The target is a Cro/Cl family transcriptional regulator from Acidobacteriota.

Target sequence: MAYDPKKLLSTVSRNIVARRKALMWSQQDLADRSKVSRRMIGMIEGGESNVSLATLGHIAAAFNLTFTELVSDGDGDPGRGALPPRGLRLWQGSQAGTRVDLLQSFPASRTVELWRWTIAPGDRYQGEPDLPGYREAVFVIRGELTLELEAGPTVLKAGDSLAFPSDRPYAFTNTGKGALSFILNVVA

Starting binder sequence: SEFDEKKSRQFYLLKQILRLGQEYNHILRNPKSEEDKELLKKLDKAISSYFSQFVKVSEELEEMSS

In silico complex, binder last:
């Protein structure tokens, strides 16, 4: 369910083959348009792990896809937009009730992302600093979130929101008795 | 725990890969300048580094789960 390196690469391989064939392109046709060698196209389609992700960016561009679309496991809704309406499950924590879905992602100055977070009672996610200039905003749907920031913890309940710089350490803890769910908006 | 720490690290690395990949692709699809060429080189290097770390932490997690 979660995206590990094997799932990422196999998903990309499957998407590239499907898109190329839908366009009636040979591997050489894709190579010409992406400026990636035909040999490299063949290796990627075969699921080889030794491919630079920048190379995948070139291939996505040749298909007129975003990078996120190329790596998306949402093949049931091709051409509808960036991601499936219910999002892409990108991460599963150690507890079954802790999971993260990417709902939307699109470019702006750099990026805007919309995430759905669900955290099991008592579970904690330690965030590492995002890239410089990244900010996040939380809106709690259900439960109780204790948001640990450099200035100290803040408790947020259903209906509460808070924006904070995420290019420094932060953590999310479910300090309630039931499931915690919240929307996380990421902007940079 | 060490396992939980590595699980969070795995997610962090995946996020950076997706974000930088999207930025790379966005620049590729827009008019190019000399500044853009240098930025693409920096992004390529960063993405490669994050992906190597992502592979390593994922292998470590797999070993710990056996």
């Amino acid at each position: 369910m979660a995206y590990d390196p094997k799932k990422l690469l196999s998903t990309v391989s499957r998407n590239i083959v499907a898109r190329r064939k839908a366009l009636m392109w040979s591997q050489q046709d894709l190579a010409d348009r992406s400026k990636v060698s035909r040999r490299m196209i063949g290796m990627i389609e075969g699921g080889e792990s030794n491919v630079s992700l920048a190379t995948l960016g070139h291939i996505a561009a040749a298909f007129n896809l975003t990078f996120t679309e190329l790596v998306s496991d949402g093949d049931g809704d091709p051409g509808r937009g960036a991601l499936p309406p219910r999002g892409l499950r990108l991460w599963q924590g150690s507890q079954a009730g802790t999971r993260v879905d990417l709902l939307q992602s699109f470019p702006a100055s750099r990026t805007v992302e919309l995430w759905r977070w669900t955290i099991a009672p008592g579970d904690r996610y330690q965030g590492e600093p995002d890239l410089p200039g990244y900010r996040e905003a939380v809106f709690v749907i259900r439960g109780e979130l204790t948001l640990e920031l450099e200035a100290g913890p803040t408790v947020l309940k259903a209906g509460d929101s808070l924006a904070f710089p995420s290019d420094r350490p932060y953590a999310f803890t479910n300090t309630g008795k039931g499931a915690l769910s919240f929307i996380l908006n990421v902007v940079a | 725990s060490e396992f939980d720490e590595k699980k969070s690290r795995q997610f962090y690395l995946l996020k950076q890969i997706l974000r930088l990949g999207q930025e790379y692709n966005h620049i590729l699809r827009n008019p190019k300048s000399e500044e853009d060429k240098e930025l693409l080189k920096k992004l390529d290097k960063a993405i490669s580094s994050y992906f190597s770390q992502f592979v390593k932490v994922s292998e470590e997690l797999e070993e710990m789960s056996s």

Every structure here, and every gain, loss or tie, is a computational estimate rather than a measurement.

## Candidate 1: E23D+F54D

Q: In the starting binder, E23 has no steady partner, while F54 rests against target D4 and P5. Is E23D+F54D an upgrade?

A: No, a predicted downgrade. The complex cannot be modelled reliably, so the new contacts are unknown. One plausible cost is trading an aromatic ring for a negative charge beside the target's acidic D4.

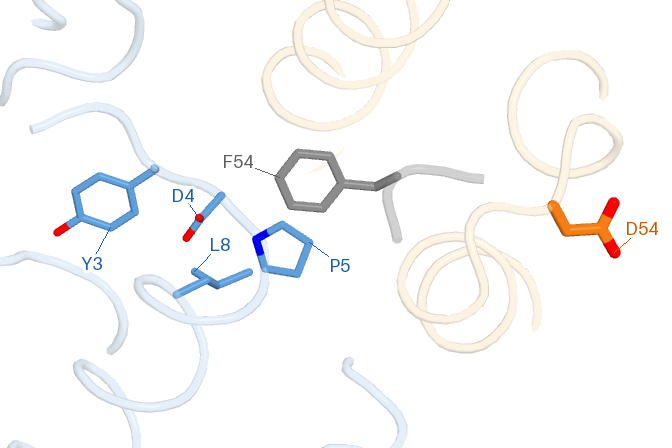
F54D overlaid on the earlier pose, with the old side chain gray, the new one orange, and target Y3, D4, P5 and L8 blue. Each close-up shows one of several predicted models, with close polar atoms joined by dashes; the discussion ignores those that don't recur across predictions.

## Candidate 2: G21A+R29K

Q: Binder G21 grazes target F67, and binder R29 brushes target A61 and N64 through T66. What does G21A+R29K do to target engagement?

A: It probably weakens engagement. No dependable binding arrangement emerges, and such light original contacts do little to explain the loss.

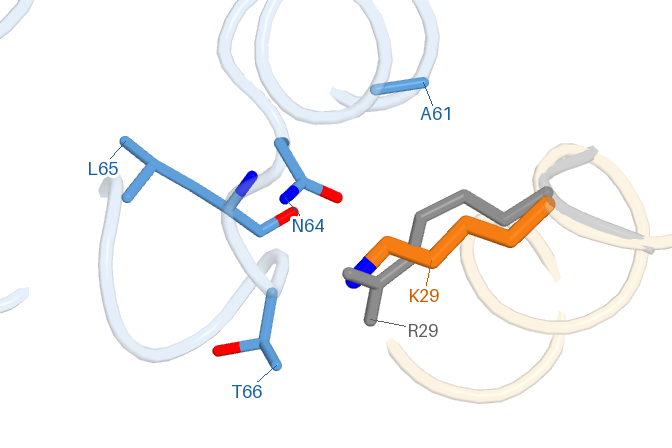
R29K overlaid on the earlier pose, near target A61, N64, L65 and T66.

## Candidate 3: Q22R+L28W

Q: Binder Q22 hydrogen-bonds to target T68, S105 and T111, and binder L28 leans on target H58. True or false: relative to the working design, Q22R+L28W would favor binding.

A: False; it is predicted to disfavor binding. The binder's placement becomes uncertain. Both replacements are bulkier, so either could crowd a site that suits a smaller residue.

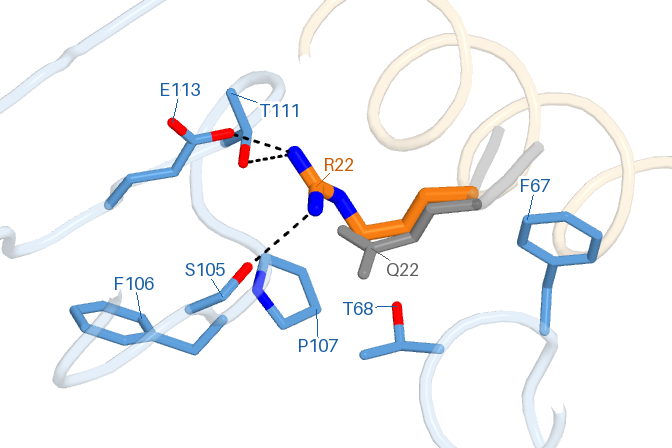
Q22R among target T68, S105, T111 and their neighbors.

## Candidate 4: R29H+I47L

Q: Binder R29 skims target A61 and the following loop, while binder I47 sits against target L53. Could R29H+I47L weaken the interaction?

A: Unlikely; it is expected to stay similar. H29 meets target A61, and L47 keeps the contact with target L53, as one might expect of a similarly sized hydrophobic side chain. Neither substitution is kept.

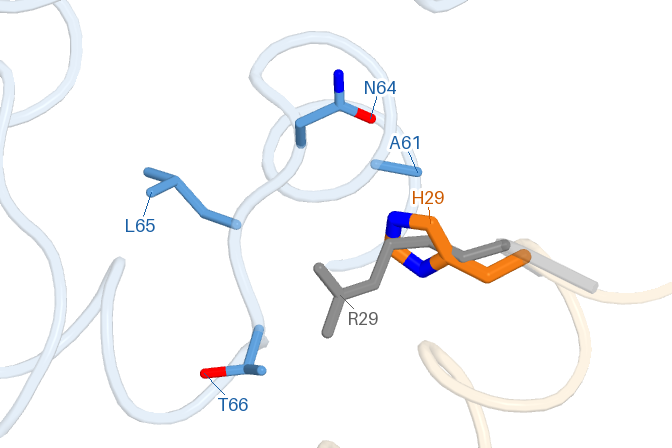
R29H beside target A61, N64, L65 and T66.

## Candidate 5: K7R+R9A

Q: Binder K7 makes backbone-mediated hydrogen bonds with target W91 and Q92 and lies against G93. Binder R9 forms a salt bridge with target E128. Is K7R+R9A an upgrade?

A: No, it is computed to be a downgrade, with no trustworthy pose. Alanine cannot form the salt bridge, and arginine may not reproduce lysine's fit. Either could be responsible.

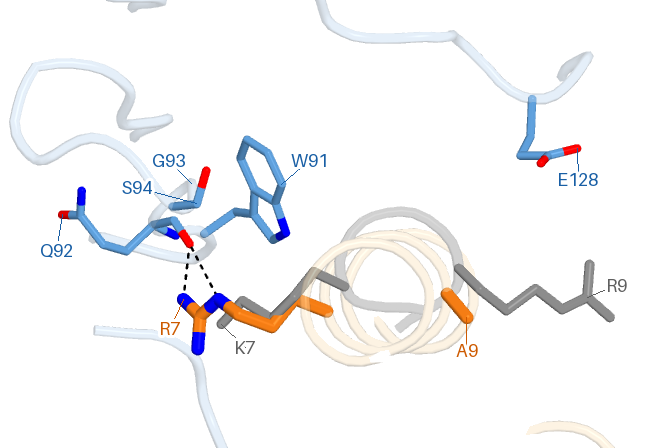
K7R+R9A with target W91 through S94 and E128.

## Candidate 6: H26E+F54T

Q: Binder H26 just reaches target P107, and binder F54 covers target D4 and P5. What follows from H26E+F54T for engagement?

A: Probably weaker engagement, and the modelled placement is unreliable. Both candidates that put a small polar residue at binder position 54 lose ground, hinting that the ring matters, although each carries another substitution.

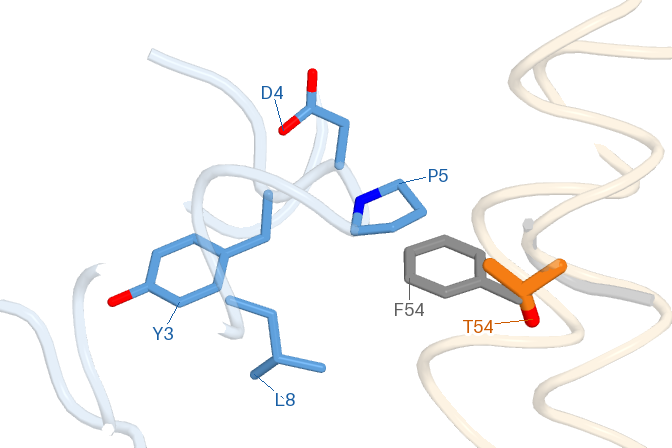
F54T overlaid on the earlier pose, near target Y3, D4, P5 and L8.

## Candidate 7: E23A+Y24H

Q: Binder E23 lacks a consistent contact, while Y24 lies across target A54 and H58 and hydrogen-bonds to the latter. True or false: E23A+Y24H would favor binding over the working design.

A: False; it is predicted to strongly disfavor binding. No clear pose is available to inspect. The shorter histidine may be unable to match tyrosine's combined packing and hydrogen bonding, though E23A could contribute.

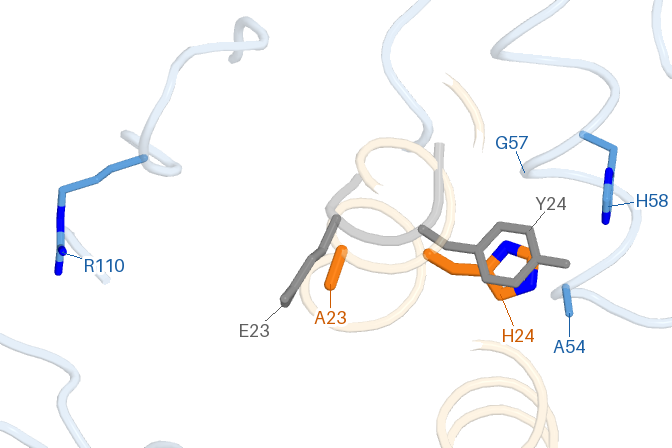
E23A+Y24H with target A54, G57, H58 and R110.

## Candidate 8: Y12D+L28I

Q: Binder Y12 rests on target E128 and hydrogen-bonds to the backbone of P129. Binder L28 contacts target H58. Could Y12D+L28I weaken the interaction?

A: Unlikely; predicted binding stays about level. D12 hydrogen-bonds to target Y125, and I28 still meets target H58. Binder K15 gives up target W115 and Y125 for a salt bridge with D130, while binder Q10 gains a hydrogen bond to target W91. Gains and losses may cancel, and the starting binder remains the working design.

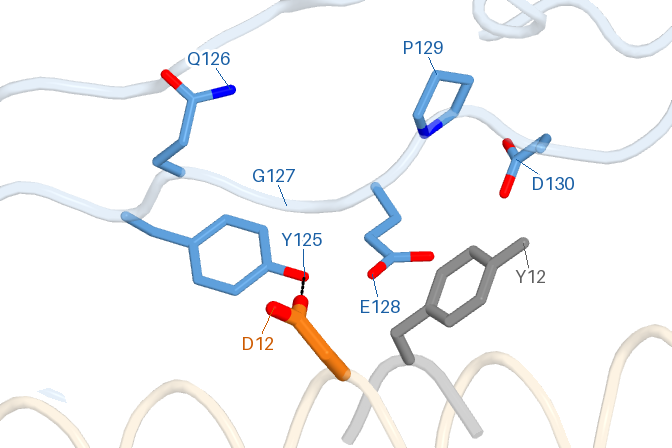
Y12D beside target Y125 through D130.

## Candidate 9: F3Q+L14Y

Q: Binder F3 only grazes target S94, and binder L14 presses against target Y3. Is F3Q+L14Y an upgrade?

A: No, an expected downgrade. Tyrosine may be too large or polar for binder position 14, but without a reliable structure the cause stays open.

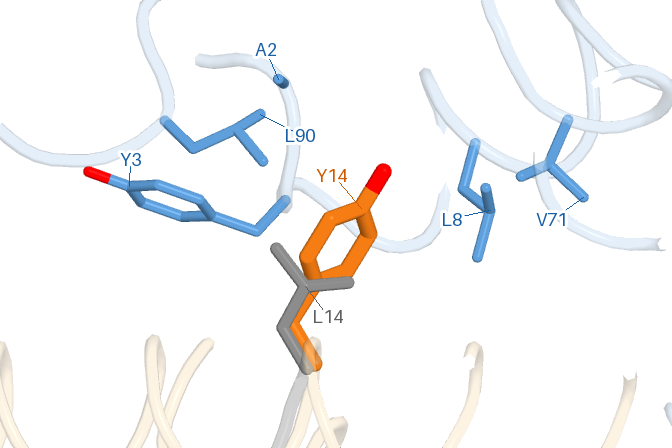
L14Y near target Y3, L8, V71 and L90.

## Candidate 10: S8V+N25V

Q: Binder S8 touches target Y125, while binder N25 sits loosely among target G57, A60, A61 and L65 through F67. How should S8V+N25V affect engagement?

A: Much stronger engagement is predicted, and this becomes the working design. V8 contacts target W91 as well as Y125, and V25 nestles against target G57, A61 and F67. Both sites offer nonpolar surface, which plausibly welcomes a compact hydrophobic side chain. This pairing cannot separate the two contributions.

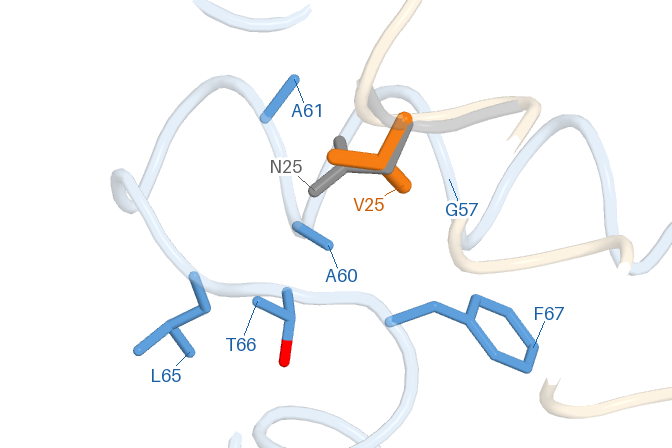
N25V among target G57, A60, A61 and F67.

## Candidate 11: F11E+Y24K

Q: Binder F11 is surrounded by target W91, V100, W115, W117 and Y125, and binder Y24 engages target A54 and H58. True or false: F11E+Y24K would favor binding over the working design.

A: False; computed binding is far poorer, with no convincing pose. Two aromatic contacts give way to charges, and burying glutamate among tryptophans is likely to be costly.

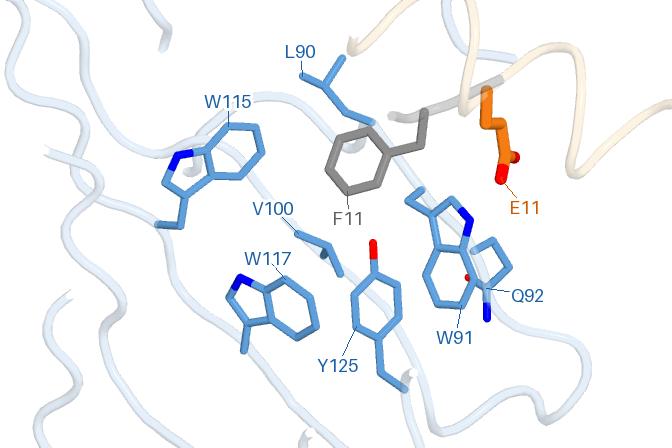
F11E amid target W91, V100, W115, W117 and Y125.

## Candidate 12: F3V+V25A

Q: Binder F3 brushes target S94, and binder V25 fits against target G57, A61 and F67. Could F3V+V25A weaken the interaction?

A: Yes, it is predicted to weaken it. V3 has no steady partner, and A25 reaches only target G57. Alanine probably underfills the site, although binder K7 also loses its contacts with target Q92 and G93.

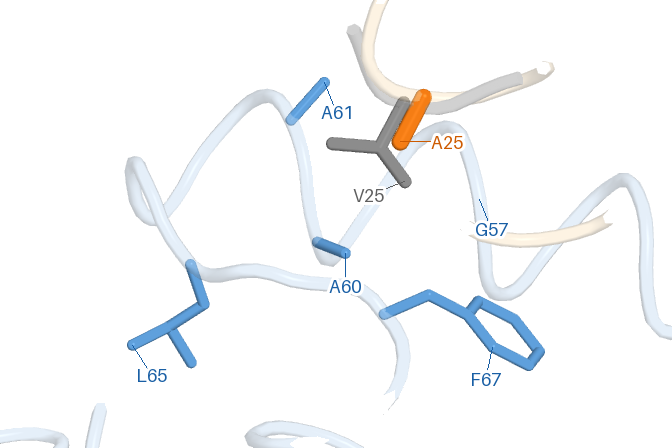
V25A facing target G57, A60, A61 and F67.

## Candidate 13: L14I+F51W

Q: Binder L14 now touches target Y3 and L90, while binder F51 meets target P5 and L53. Is L14I+F51W an upgrade?

A: Yes, a predicted upgrade, and both substitutions join the working design. I14 keeps its contact with target Y3, while W51 spans target P5, L8, L9 and L53. Binder E62 also gains a salt bridge to target K6. The larger ring may cover this leucine-rich patch better, though its effect is not isolated.

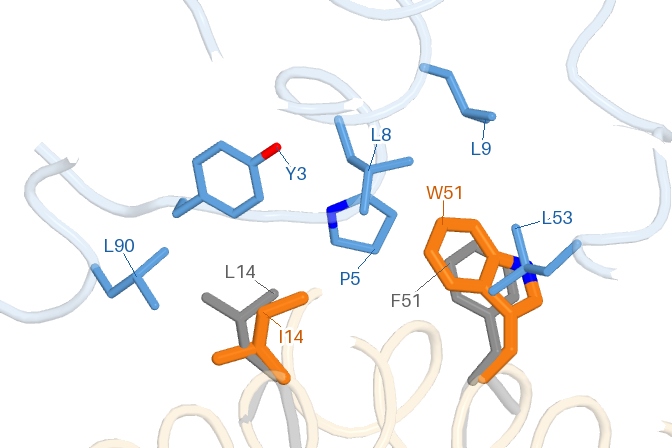
L14I+F51W with target Y3, P5, L8, L9, L53 and L90.

## Candidate 14: D44L+W51E

Q: Binder D44 lies against target A54, and binder W51 covers target P5, L8, L9 and L53. What is the consequence of D44L+W51E for engagement?

A: Probably far weaker engagement. In the model, L44 still touches target A54, but E51 makes only glancing contact with target L53. Replacing a broad ring with a charge likely leaves that hydrophobic patch uncovered.

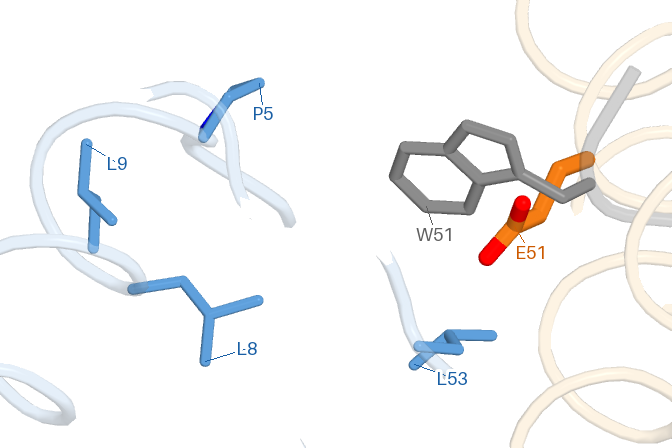
W51E opposite target P5, L8, L9 and L53.

## Candidate 15: H26L+L28N

Q: Binder H26 now rests on target P107, and binder L28 on target H58 and A61. True or false: H26L+L28N would favor binding over the working design.

A: False; predicted binding drops sharply. L26 contacts target P107 and R110, while N28 trades leucine's packing for a hydrogen bond to target H58. Binder Q22 also loses contacts with target S105 and F106. New polar contacts, including a salt bridge from binder E23 to target R110, apparently cannot compensate.

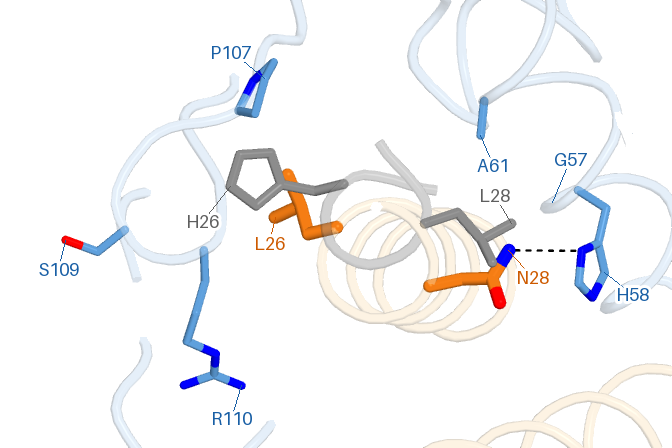
H26L+L28N near target H58, A61, P107 and R110.

## Candidate 16: F11N+E62Y

Q: Binder F11 occupies the pocket of target W91, V100, W115, W117 and Y125. Binder E62 pairs with target K6, close to the like-charged target D4. Could F11N+E62Y weaken the interaction?

A: Yes, it is expected to weaken it greatly. N11 touches target W91 and hydrogen-bonds to Y125 but misses the rest of the pocket, and Y62 finds no lasting partner. Lost aromatic packing is a likely cause, consistent with candidate 11, and the missing salt bridge may add to it.

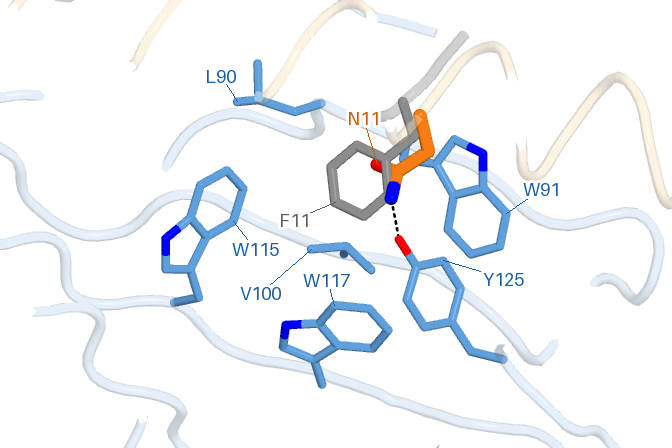
F11N amid target W91, V100, W115, W117 and Y125.

## Candidate 17: V8S+Q22N

Q: Binder V8 contacts target W91 and Y125. Binder Q22 hydrogen-bonds to target S105, T111 and the F106 backbone, and lies against F106 and P107. Is V8S+Q22N an upgrade?

A: Yes, a computed upgrade, and both substitutions carry forward. The restored S8 only skims target W91, Y125 and Q126. N22 switches partners, hydrogen-bonding to the backbone of target F67 and T68 and to the T68 side chain. The shorter amide may fit these groups better. The result also suggests that valine at binder position 8 is dispensable.

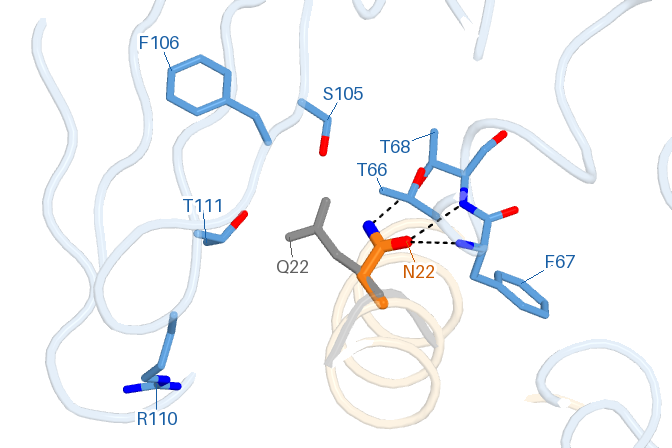
Q22N among target F67, T68, S105, F106 and T111.

## Candidate 18: L18W+E23Y

Q: Binder L18 sits against target F67 and L90, while binder E23 just reaches target R110. What should L18W+E23Y do to engagement?

A: It is predicted to make engagement far weaker. W18 adds contacts with target Y3 and V71, and Y23 has no consistent partner. Meanwhile, binder V25 loses target A60 and binder W51 loses target L9. The bulky ring may disturb the fit elsewhere, but the contacts do not fully explain so large a drop.

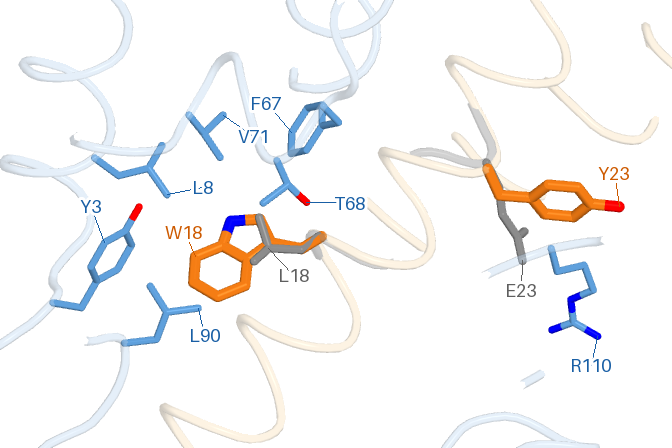
L18W+E23Y with target Y3, F67, V71, L90 and R110.

## What this target wants

The best design overall is candidate 17, which carries L14I+Q22N+N25V+F51W relative to the start. It is predicted to bind far better than the starting binder, and its interface is modelled with confidence.

Final binder sequence: SEFDEKKSRQFYLIKQILRLGNEYVHILRNPKSEEDKELLKKLDKAISSYWSQFVKVSEELEEMSS

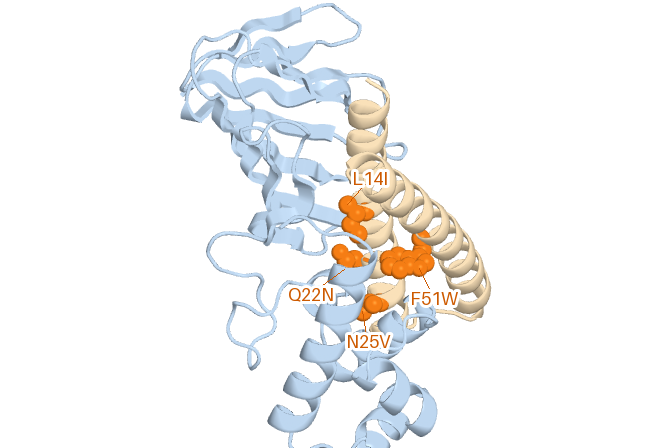
The whole final complex, with the target pale blue, the binder pale orange, and side chains that differ from the start as orange spheres.

Because the substitutions come in pairs, the preferences at single positions are inferences. The predictions favor aromatic anchors on both binder helices: F11 in the target's tryptophan-lined pocket, Y24 against target H58, W51 over target P5, L8, L9 and L53, and F54 beside target P5. Among these anchors, they favor medium-sized aliphatic residues: isoleucine at binder position 14, leucine at 18, valine at 25, and leucine or isoleucine at 28.

For polar contacts, the favored design places a short amide at position 22, within reach of target F67 and T68. It also keeps binder K7 beside the target's W91 to G93 stretch, and salt bridges from binder R9 to target E128, binder R19 to target E113 and D130, and binder E62 to target K6. Binder positions 8, 12, 29 and 47 appear to allow some variation.

The predictions argue against charged or small polar residues at the aromatic anchors, against shrinking position 25 to alanine or making 28 polar, and against extra bulk at 14, 18, 22 or 28. They favor side chains sized to their sites, with a large ring where the target offers a broad hydrophobic surface to cover.